# Design review: a nanobody against phosphoribosylaminoimidazole synthetase

The target is phosphoribosylaminoimidazole synthetase from Polycladospora coralii, possibly a single domain of it: MKVKCIKNKRYMFPRELVMQGNTLTTIFKGLCIDGVYNVYGMCLSGGEIKYLLHDKYAYAMWYYADLFEVIDHRLPSDWYHTFLGYRENSVSNVWGYKELIMHTNHFDDLVDLKEEALEIFHLRKKQMDHMYNRED

The binder is a nanobody, numbered sequentially along the chain, and its starting sequence is: QVQLAESGGGLVQPGGSLRLSCSASGGTRGIQVMGWYRQAPGKQRELVASIDMLGDPDTNYADSVKGRFTISRDNVEKRVYLEMNNLKPEDTAVYYCNAGNQFDFYWGQGTQVTVSS

Modelled complex:
Amino acid sequence: MKVKCIKNKRYMFPRELVMQGNTLTTIFKGLCIDGVYNVYGMCLSGGEIKYLLHDKYAYAMWYYADLFEVIDHRLPSDWYHTFLGYRENSVSNVWGYKELIMHTNHFDDLVDLKEEALEIFHLRKKQMDHMYNRED
Amino acid sequence: QVQLAESGGGLVQPGGSLRLSCSASGGTRGIQVMGWYRQAPGKQRELVASIDMLGDPDTNYADSVKGRFTISRDNVEKRVYLEMNNLKPEDTAVYYCNAGNQFDFYWGQGTQVTVSS
Repeated sequence: MKVKCIKNKRYMFPRELVMQGNTLTTIFKGLCIDGVYNVYGMCLSGGEIKYLLHDKYAYAMWYYADLFEVIDHRLPSDWYHTFLGYRENSVSNVWGYKELIMHTNHFDDLVDLKEEALEIFHLRKKQMDHMYNRED
Repeated sequence: QVQLAESGGGLVQPGGSLRLSCSASGGTRGIQVMGWYRQAPGKQRELVASIDMLGDPDTNYADSVKGRFTISRDNVEKRVYLEMNNLKPEDTAVYYCNAGNQFDFYWGQGTQVTVSS
């Protein structure tokens, strides 16, 4: 799946504090408006879809799906999925490459930007970039 | 998991200065933003200042503190500082350190700042 960035600002504050008039607007500096990004995984967290991207600073980062427009709807045929149950303020679903789903610590280690997790991510990124660059 | 430790609150006269400090420990490499919120009696919690922890140290300030407060970071030790100058009675609040990664927000226990003669 390829996505185009349409905005780089979003409220990031807990809902109850936003409803009380508090706001935290985050600028996602790792994104360029009109930039095109390959999607390396998806999750559902707190009722919101996030995309795993390789951003302009070369970070493996999860971004809210509402920052983007989908421009290529293809998903890799070798993605896995898991359902973790519905829990408040937690990840309930993950889609992506094998290690993201099947390796107990990989998701959390990638969020923490651990070197071993980034090595796995970059290998899988390279494979998926080859697929996404095909014009079928 | 991230733990936040705050220090530097206290009682000060109007026009005085304080420096708040916050340190993060635990899984800190993925922290994207740190900052300070405050809550005065009978008011809602509000952003005071924030600083980006990944990439360039871009800052954000509440209008009520611009020019008086300065946020800074030690990105190696995952610490942030709030220099509060020309303090006013309106700055009286509990000040909370905040840190966020891609999924979670973490809060300190709060430190009381009281500006009174």

Every structure and outcome below is computed, and none of these binders has been made or tested. "The parent" means the best design so far.

## Trial 1: G27->N and Q102->R

Both replacements are in the binder's loops. G27, in CDR1, only grazes target D112. Q102, in CDR3, is busier: its backbone hydrogen-bonds to target K50, its side chain bonds to the backbones of W62 and V111, and it packs against M61.

The G27->N, Q102->R variant is predicted to bind far less strongly, so the parent stays. The model finds no reliable placement for either new residue, so no new contacts can be read. One plausible reason is that R102 brings a positive charge close to K50, but the two replacements are not separated.

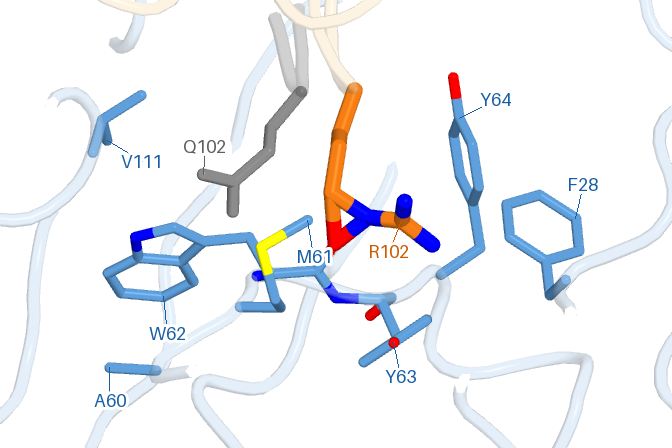
Close-up of binder Q102->R, with the old side chain gray, the new one orange, and target residues including M61, W62 and V111 blue. The close-ups each come from a single predicted structure, whose polar contacts are dashed; the text follows the consensus of the predictions, so the two can differ.

## Trial 2: R29->Y

R29 sits in CDR1 and packs against target D112, an acidic partner that suits its positive charge.

If R29->Y is applied to the binder, binding is predicted to stay flat, and the parent is kept. Y29 only skims D112 and L113, and the binder shifts on the target. Binder L54 now packs on Y59 and Q102 on W62, while Y37, Q44 and F105 lose their packing on F13, Q20 and M12. These gains and losses may roughly cancel.

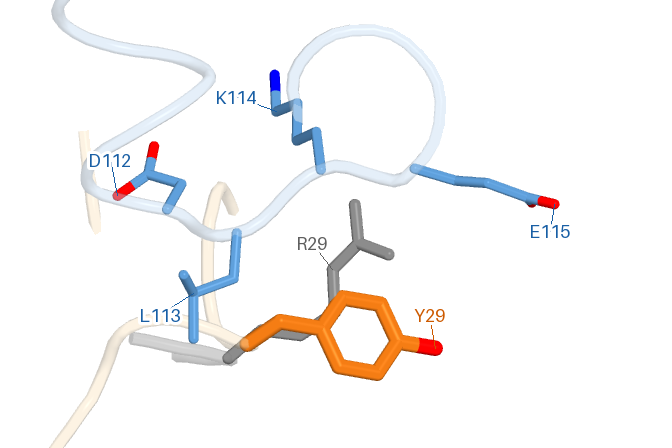
Close-up of binder R29->Y near target residues D112, L113 and K114.

## Trial 3: Q32->E

Q32, also in CDR1, packs against target M61.

If Q32->E is made, predicted binding to the target is likely to be comparable, and the parent is kept. E32 still packs on M61. Elsewhere, binder Q102 gives up its bond to the V111 backbone but packs on W62, and Y37 and F105 both move onto L17. The side chains are similar in size, which may be why the added charge changes little.

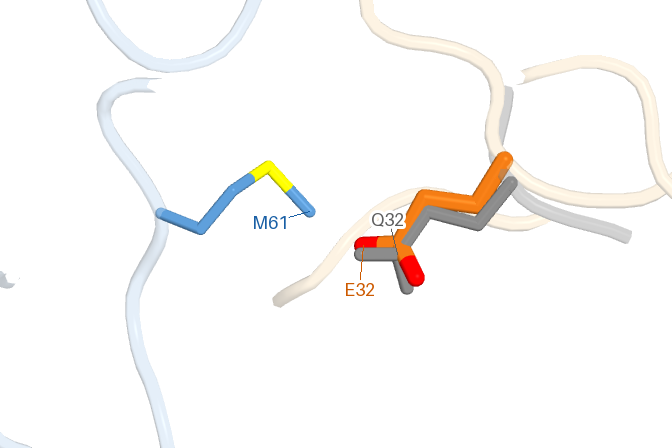
Close-up of binder Q32->E beside target residue M61.

## Trial 4: Q102->L and F103->L

Both positions are in CDR3. Q102 has the contacts described in Trial 1. F103 is buried among target C43, S45, K50, W62, V91, F107 and V111.

In simulations of the complex with the target, the Q102->L, F103->L variant is predicted to bind about as favorably as the parent, which stays. L102 loses the hydrogen bonds but packs on M12, F28, M61, W62 and Y63. L103 keeps W62, F107 and V111, and its backbone bonds to S45. Greasy contact at 102 probably offsets the lost polar bonds, though the pair hides what each replacement does alone.

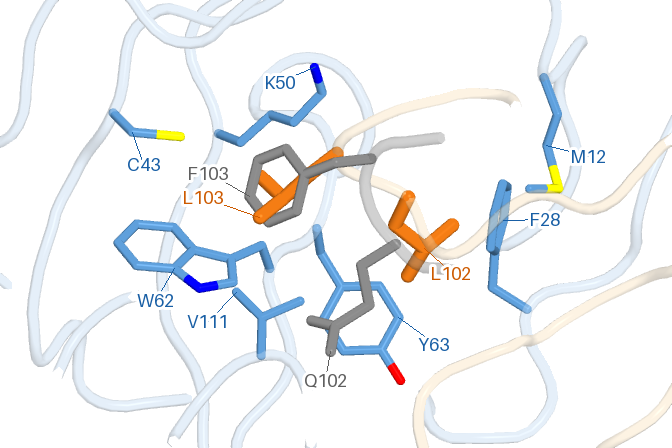
Close-up of binder Q102->L and F103->L among target residues M12, F28, K50, W62 and V111.

## Trial 5: G30->K and Q102->D

G30, in CDR1, lightly touches target V111 and D112. Q102 is as in the parent of Trial 1.

The G30->K, Q102->D form of the binder is predicted to grip the target less tightly, so the parent stays. K30 packs on D112, a sensible match of charges. D102 keeps its backbone bond to K50 and its side-chain bond to the W62 backbone, but loses V111 and M61. The binder also shifts, and D52 and D58 lose their salt bridges with K29. Those losses may outweigh the new contact at D112; the blame cannot be divided between the two replacements.

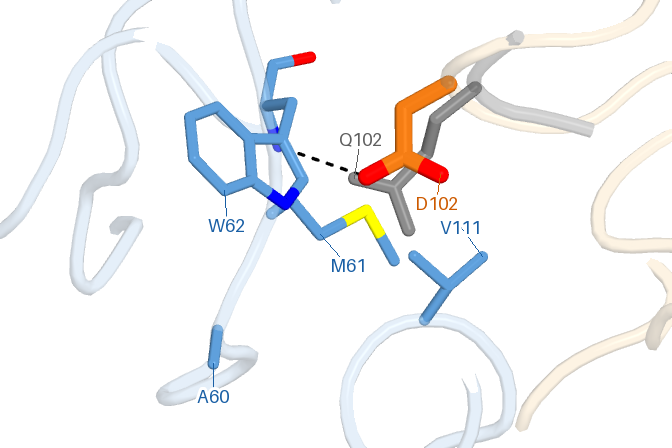
Close-up of binder Q102->D near target residues M61, W62 and V111.

## Trial 6: G100->Y

G100 is in CDR3 and has no steady contact with the target.

The G100->Y variant is predicted to bind more strongly, and it becomes the new parent. Y100 packs on target M12, and binder L54 gains M61, although Y37 and Q44 lose F13 and Q20. A large aromatic side chain likely fills space that glycine leaves empty.

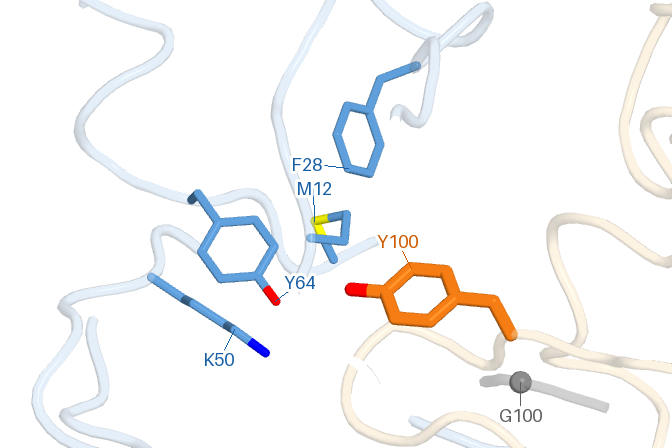
Close-up of binder G100->Y near target residues M12, F28, K50 and Y64.

## Trial 7: D52->K

D52 is in CDR2. In this parent it only lightly touches target K29.

If D52->K is applied to the binder, binding is predicted to go down, and the parent stays. K52 merely brushes Y57. Swapping a negative charge for a positive one near K29 likely creates repulsion.

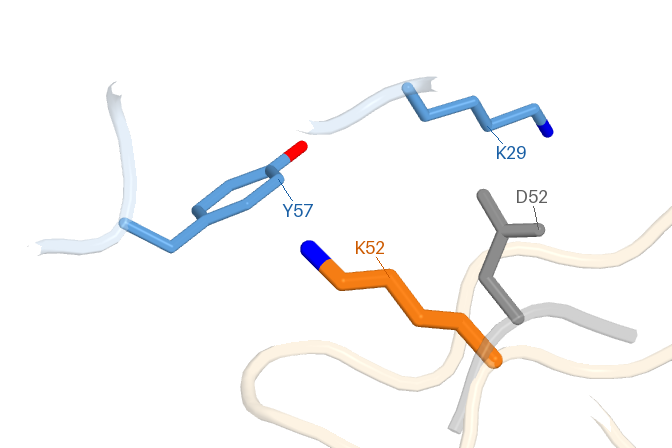
Close-up of binder D52->K near target residues K29 and Y57.

## Trial 8: G30->F and G55->I

G30, in CDR1, grazes target M61, V111, D112 and L113. G55, in CDR2, grazes Y57 and Y59.

If G30->F and G55->I are made, predicted binding to the target is likely to be much poorer, so the parent stays. Yet F30 packs on D112 and L113 and bonds to D112 through its backbone, I55 packs on Y59, and binder R29 forms a salt bridge with D108. The contacts do not explain the large loss.

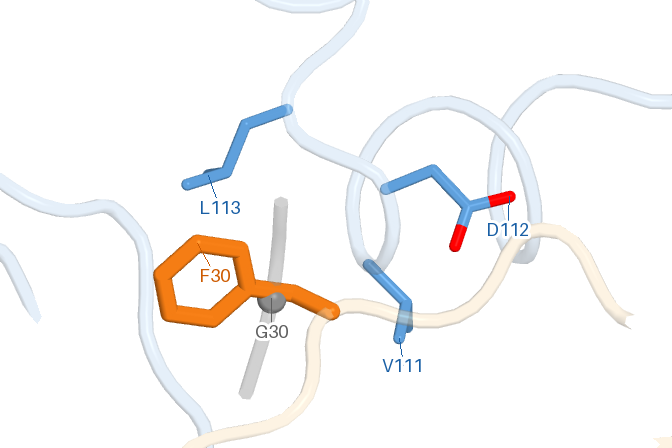
Close-up of binder G30->F near target residues V111, D112 and L113.

## Trial 9: D52->E and L54->M

Both are CDR2 positions. D52 lightly touches target K29, while L54 packs on Y59 and M61.

In simulations of the complex with the target, the D52->E, L54->M variant is predicted to bind less favorably than the parent, which is kept. E52 packs on K29 and bonds to its backbone, and M54 adds L113 to its packing. Binder D58, however, loses its salt bridge with K29. With several contacts gained, the interface gives no clear reason for the drop.

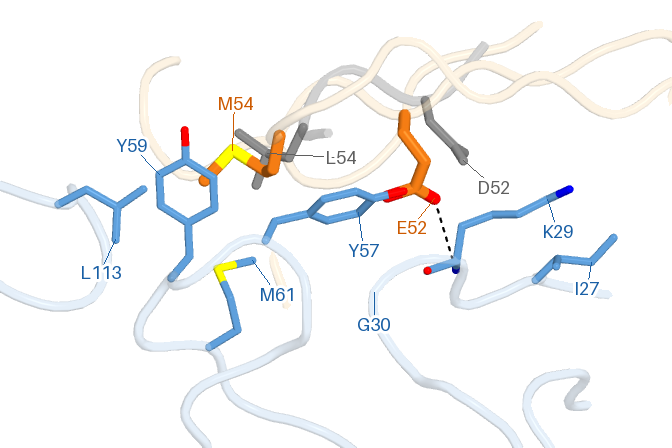
Close-up of binder D52->E and L54->M near target residues K29, Y57, Y59, M61 and L113.

## Trial 10: Y100->E and D104->G

Both are in CDR3. Y100 packs on target M12, and D104 has no steady contact.

The Y100->E, D104->G form of the binder is predicted to grip the target less tightly, and the parent stays. Neither E100 nor G104 makes a steady contact. A charged side chain is probably a poor substitute for an aromatic one beside M12, though D104->G may contribute.

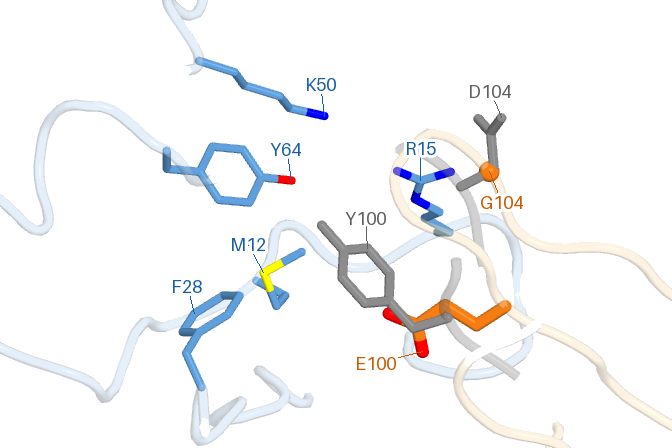
Close-up of binder Y100->E and D104->G near target residues M12, R15, K50 and Y64.

## Trial 11: G27->R and T28->N

These neighbors are in CDR1. G27 grazes target D112, and T28 touches nothing steadily.

The G27->R, T28->N variant is predicted to bind more strongly and becomes the new parent. R27 forms a salt bridge with D109, bonds to the D108 backbone and packs on D108 and D112, despite the like charge of K114 nearby. The backbone of N28 bonds to D112. A positive side chain likely suits this acidic patch, though the share owed to N28 is unknown.

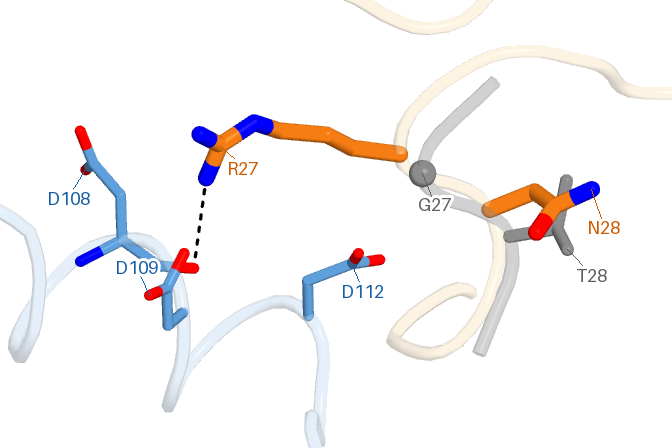
Close-up of binder G27->R and T28->N near target residues D108, D109 and D112.

## Trial 12: L54->F

L54, in CDR2, now packs on target Y59, M61 and L113.

If L54->F is applied to the binder, binding is predicted to go down, so the parent stays. F54 touches the same three residues, but binder Q44 and R45 lose their bonds to Q20, and F105 loses P14. The bulkier ring may fit less comfortably here.

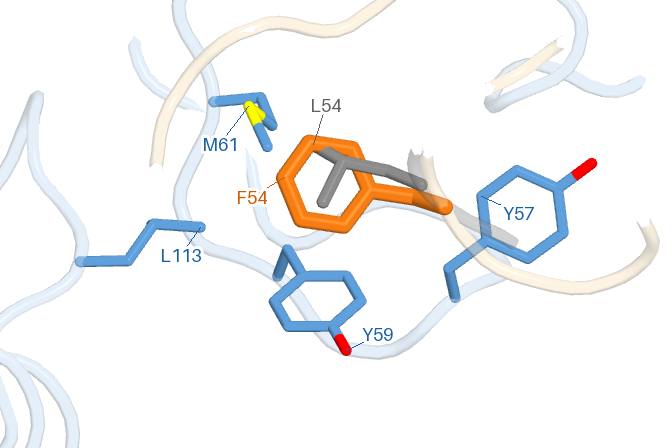
Close-up of binder L54->F near target residues Y57, Y59, M61 and L113.

## Trial 13: D104->R

D104, in CDR3, lightly touches target N89.

If D104->R is made, predicted binding to the target is likely to be comparable, and the parent is kept. The R104 side chain bonds to the N89 backbone, binder R29 bonds to the L113 backbone, and Y37 packs on L24. These additions bring no predicted gain, and the contacts do not say why.

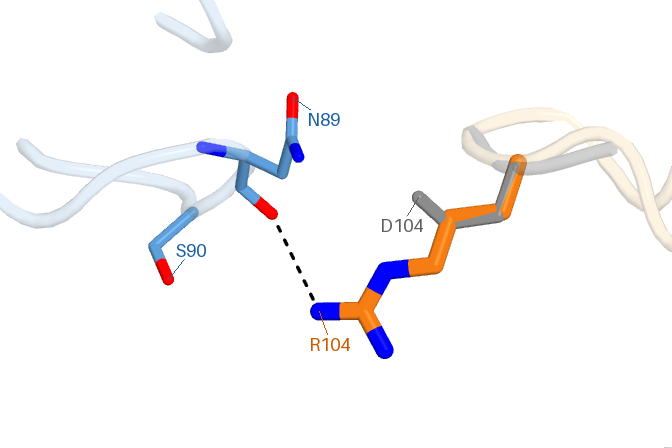
Close-up of binder D104->R near target residues N89 and S90.

## Trial 14: D52->Y and D104->R

D52 lightly touches target K29, and D104 lightly touches N89.

In simulations of the complex with the target, the D52->Y, D104->R variant is predicted to bind more favorably than the parent and replaces it. Y52 packs on K29, while R104 still only grazes N89. Binder Q32 gains F28, Y37 gains L24, and the backbone of D56 bonds to Y57. Since D104->R alone changes little in Trial 13, Y52 probably matters more, perhaps by laying an aromatic surface against K29, but the two may act together.

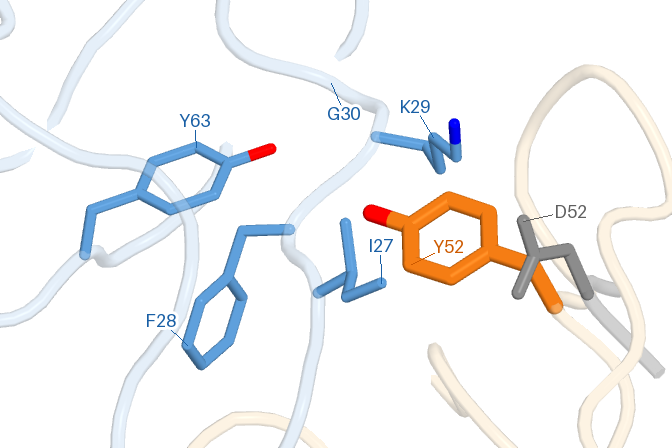
Close-up of binder D52->Y near target residues I27, F28, K29 and Y63.

## Trial 15: Y52->E and L54->V

Y52 packs on target K29, and L54 on Y59, M61 and L113, all from CDR2.

The Y52->E, L54->V form of the binder is predicted to grip the target far less tightly, so the parent stays. E52 packs on K29 and Y57 and bonds to the K29 backbone, and V54 keeps all three of its partners. But in CDR1, R27 loses its salt bridge with D109 and N28 its bond to D112. Those losses may account for part of the drop.

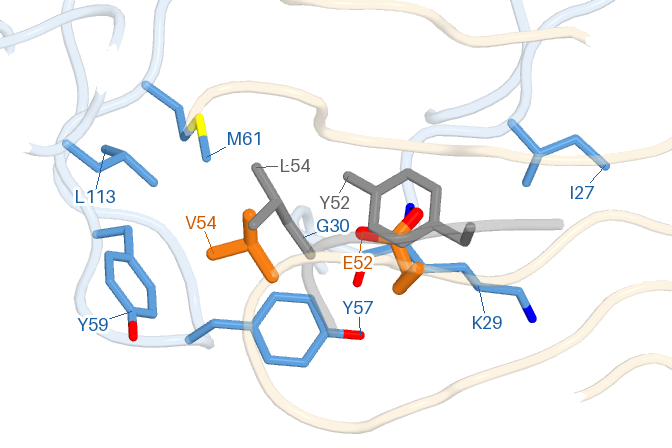
Close-up of binder Y52->E and L54->V near target residues K29, Y57, Y59, M61 and L113.

## Trial 16: Y52->Q and Y100->Q

Y52 packs on target K29. Y100 packs on M12 and hydrogen-bonds to Y64.

The Y52->Q, Y100->Q variant is predicted to bind less strongly, and the parent stays. Q52 has no steady contact, and Q100 only grazes L24. Two aromatic surfaces are lost at once, a likely reason for the decline, though their shares are unknown.

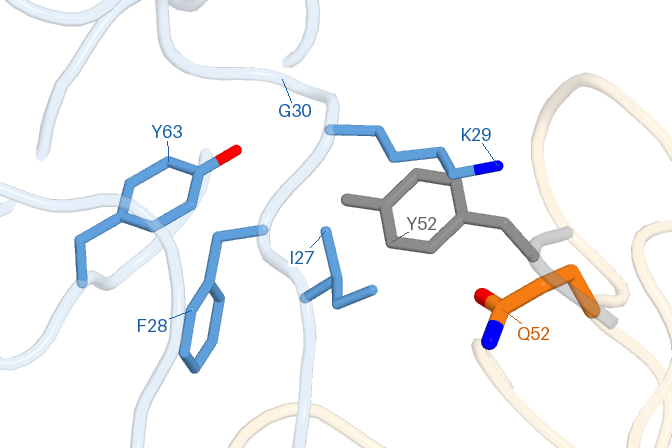
Close-up of binder Y52->Q near target residues I27, F28, K29 and Y63.

## Trial 17: Y52->R and F105->S

Y52 packs on target K29, and F105, in CDR3, packs on M12, P14 and L24.

If Y52->R and F105->S are applied to the binder, binding is predicted to go down, and the parent stays. R52 still packs on K29 despite their like charges, S105 touches nothing steadily, and the binder shifts. Losing the greasy contact of F105 is a likely cost, but R52 may share the blame.

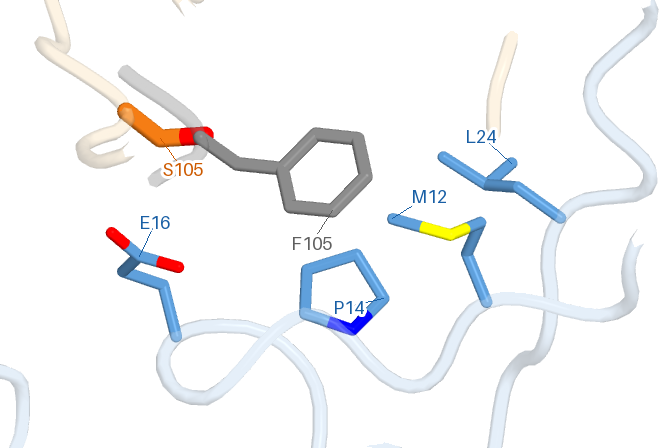
Close-up of binder F105->S near target residues M12, P14, E16 and L24.

## The final design

The best design is the parent set in Trial 14. It carries G27->R, T28->N, D52->Y, G100->Y and D104->R, and is predicted to bind far more strongly than the start: QVQLAESGGGLVQPGGSLRLSCSASGRNRGIQVMGWYRQAPGKQRELVASIYMLGDPDTNYADSVKGRFTISRDNVEKRVYLEMNNLKPEDTAVYYCNAYNQFRFYWGQGTQVTVSS

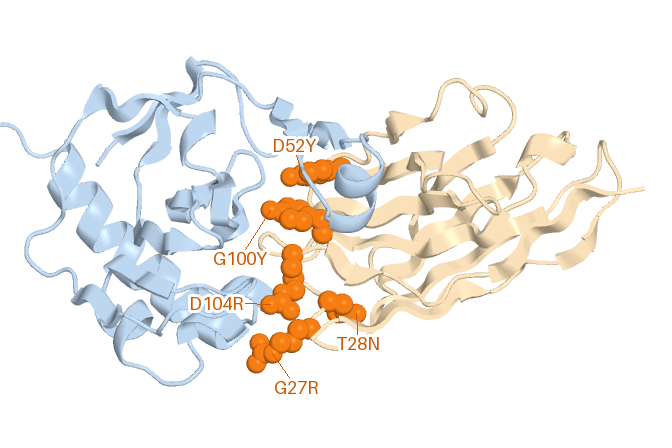
The whole final complex, with the target pale blue, the binder pale orange, and the side chains that differ from the start shown as orange spheres.

## What this target wants from a binder

The predictions favor a greasy CDR3. F103 sits among target C43, W62, V91, F107 and V111, and F105 covers M12, P14 and L24. Leucine at 103 is tolerated alongside Q102->L, while serine at 105 appears only in a poorer pair. At 100, tyrosine beside M12 and Y64 is favored over glycine; glutamate and glutamine fare worse, each within a pair. Position 102 accepts glutamine or, with F103->L, leucine. Charged residues there appear only in poorer pairs.

In CDR1, the acidic patch of D108, D109 and D112 favors arginine at 27, at least with asparagine at 28. Positions 29 and 32 look forgiving. Larger residues at 30 appear only in poorer pairs, so glycine is the cautious choice.

In CDR2, tyrosine at 52 is favored against K29. Lysine does worse than the original aspartate, and glutamate, glutamine and arginine all sit in poorer pairs, so touching K29 is not enough by itself. Leucine at 54 suits Y59, M61 and L113: phenylalanine alone is poorer, and methionine and valine have been tried only in poorer pairs. Position 104, in CDR3, matters little on its own when changed to arginine.

The broader lesson is that added contacts do not guarantee a better prediction. The predictions favor keeping the greasy core, matching charge at the acidic patch, and testing paired replacements separately before trusting either one.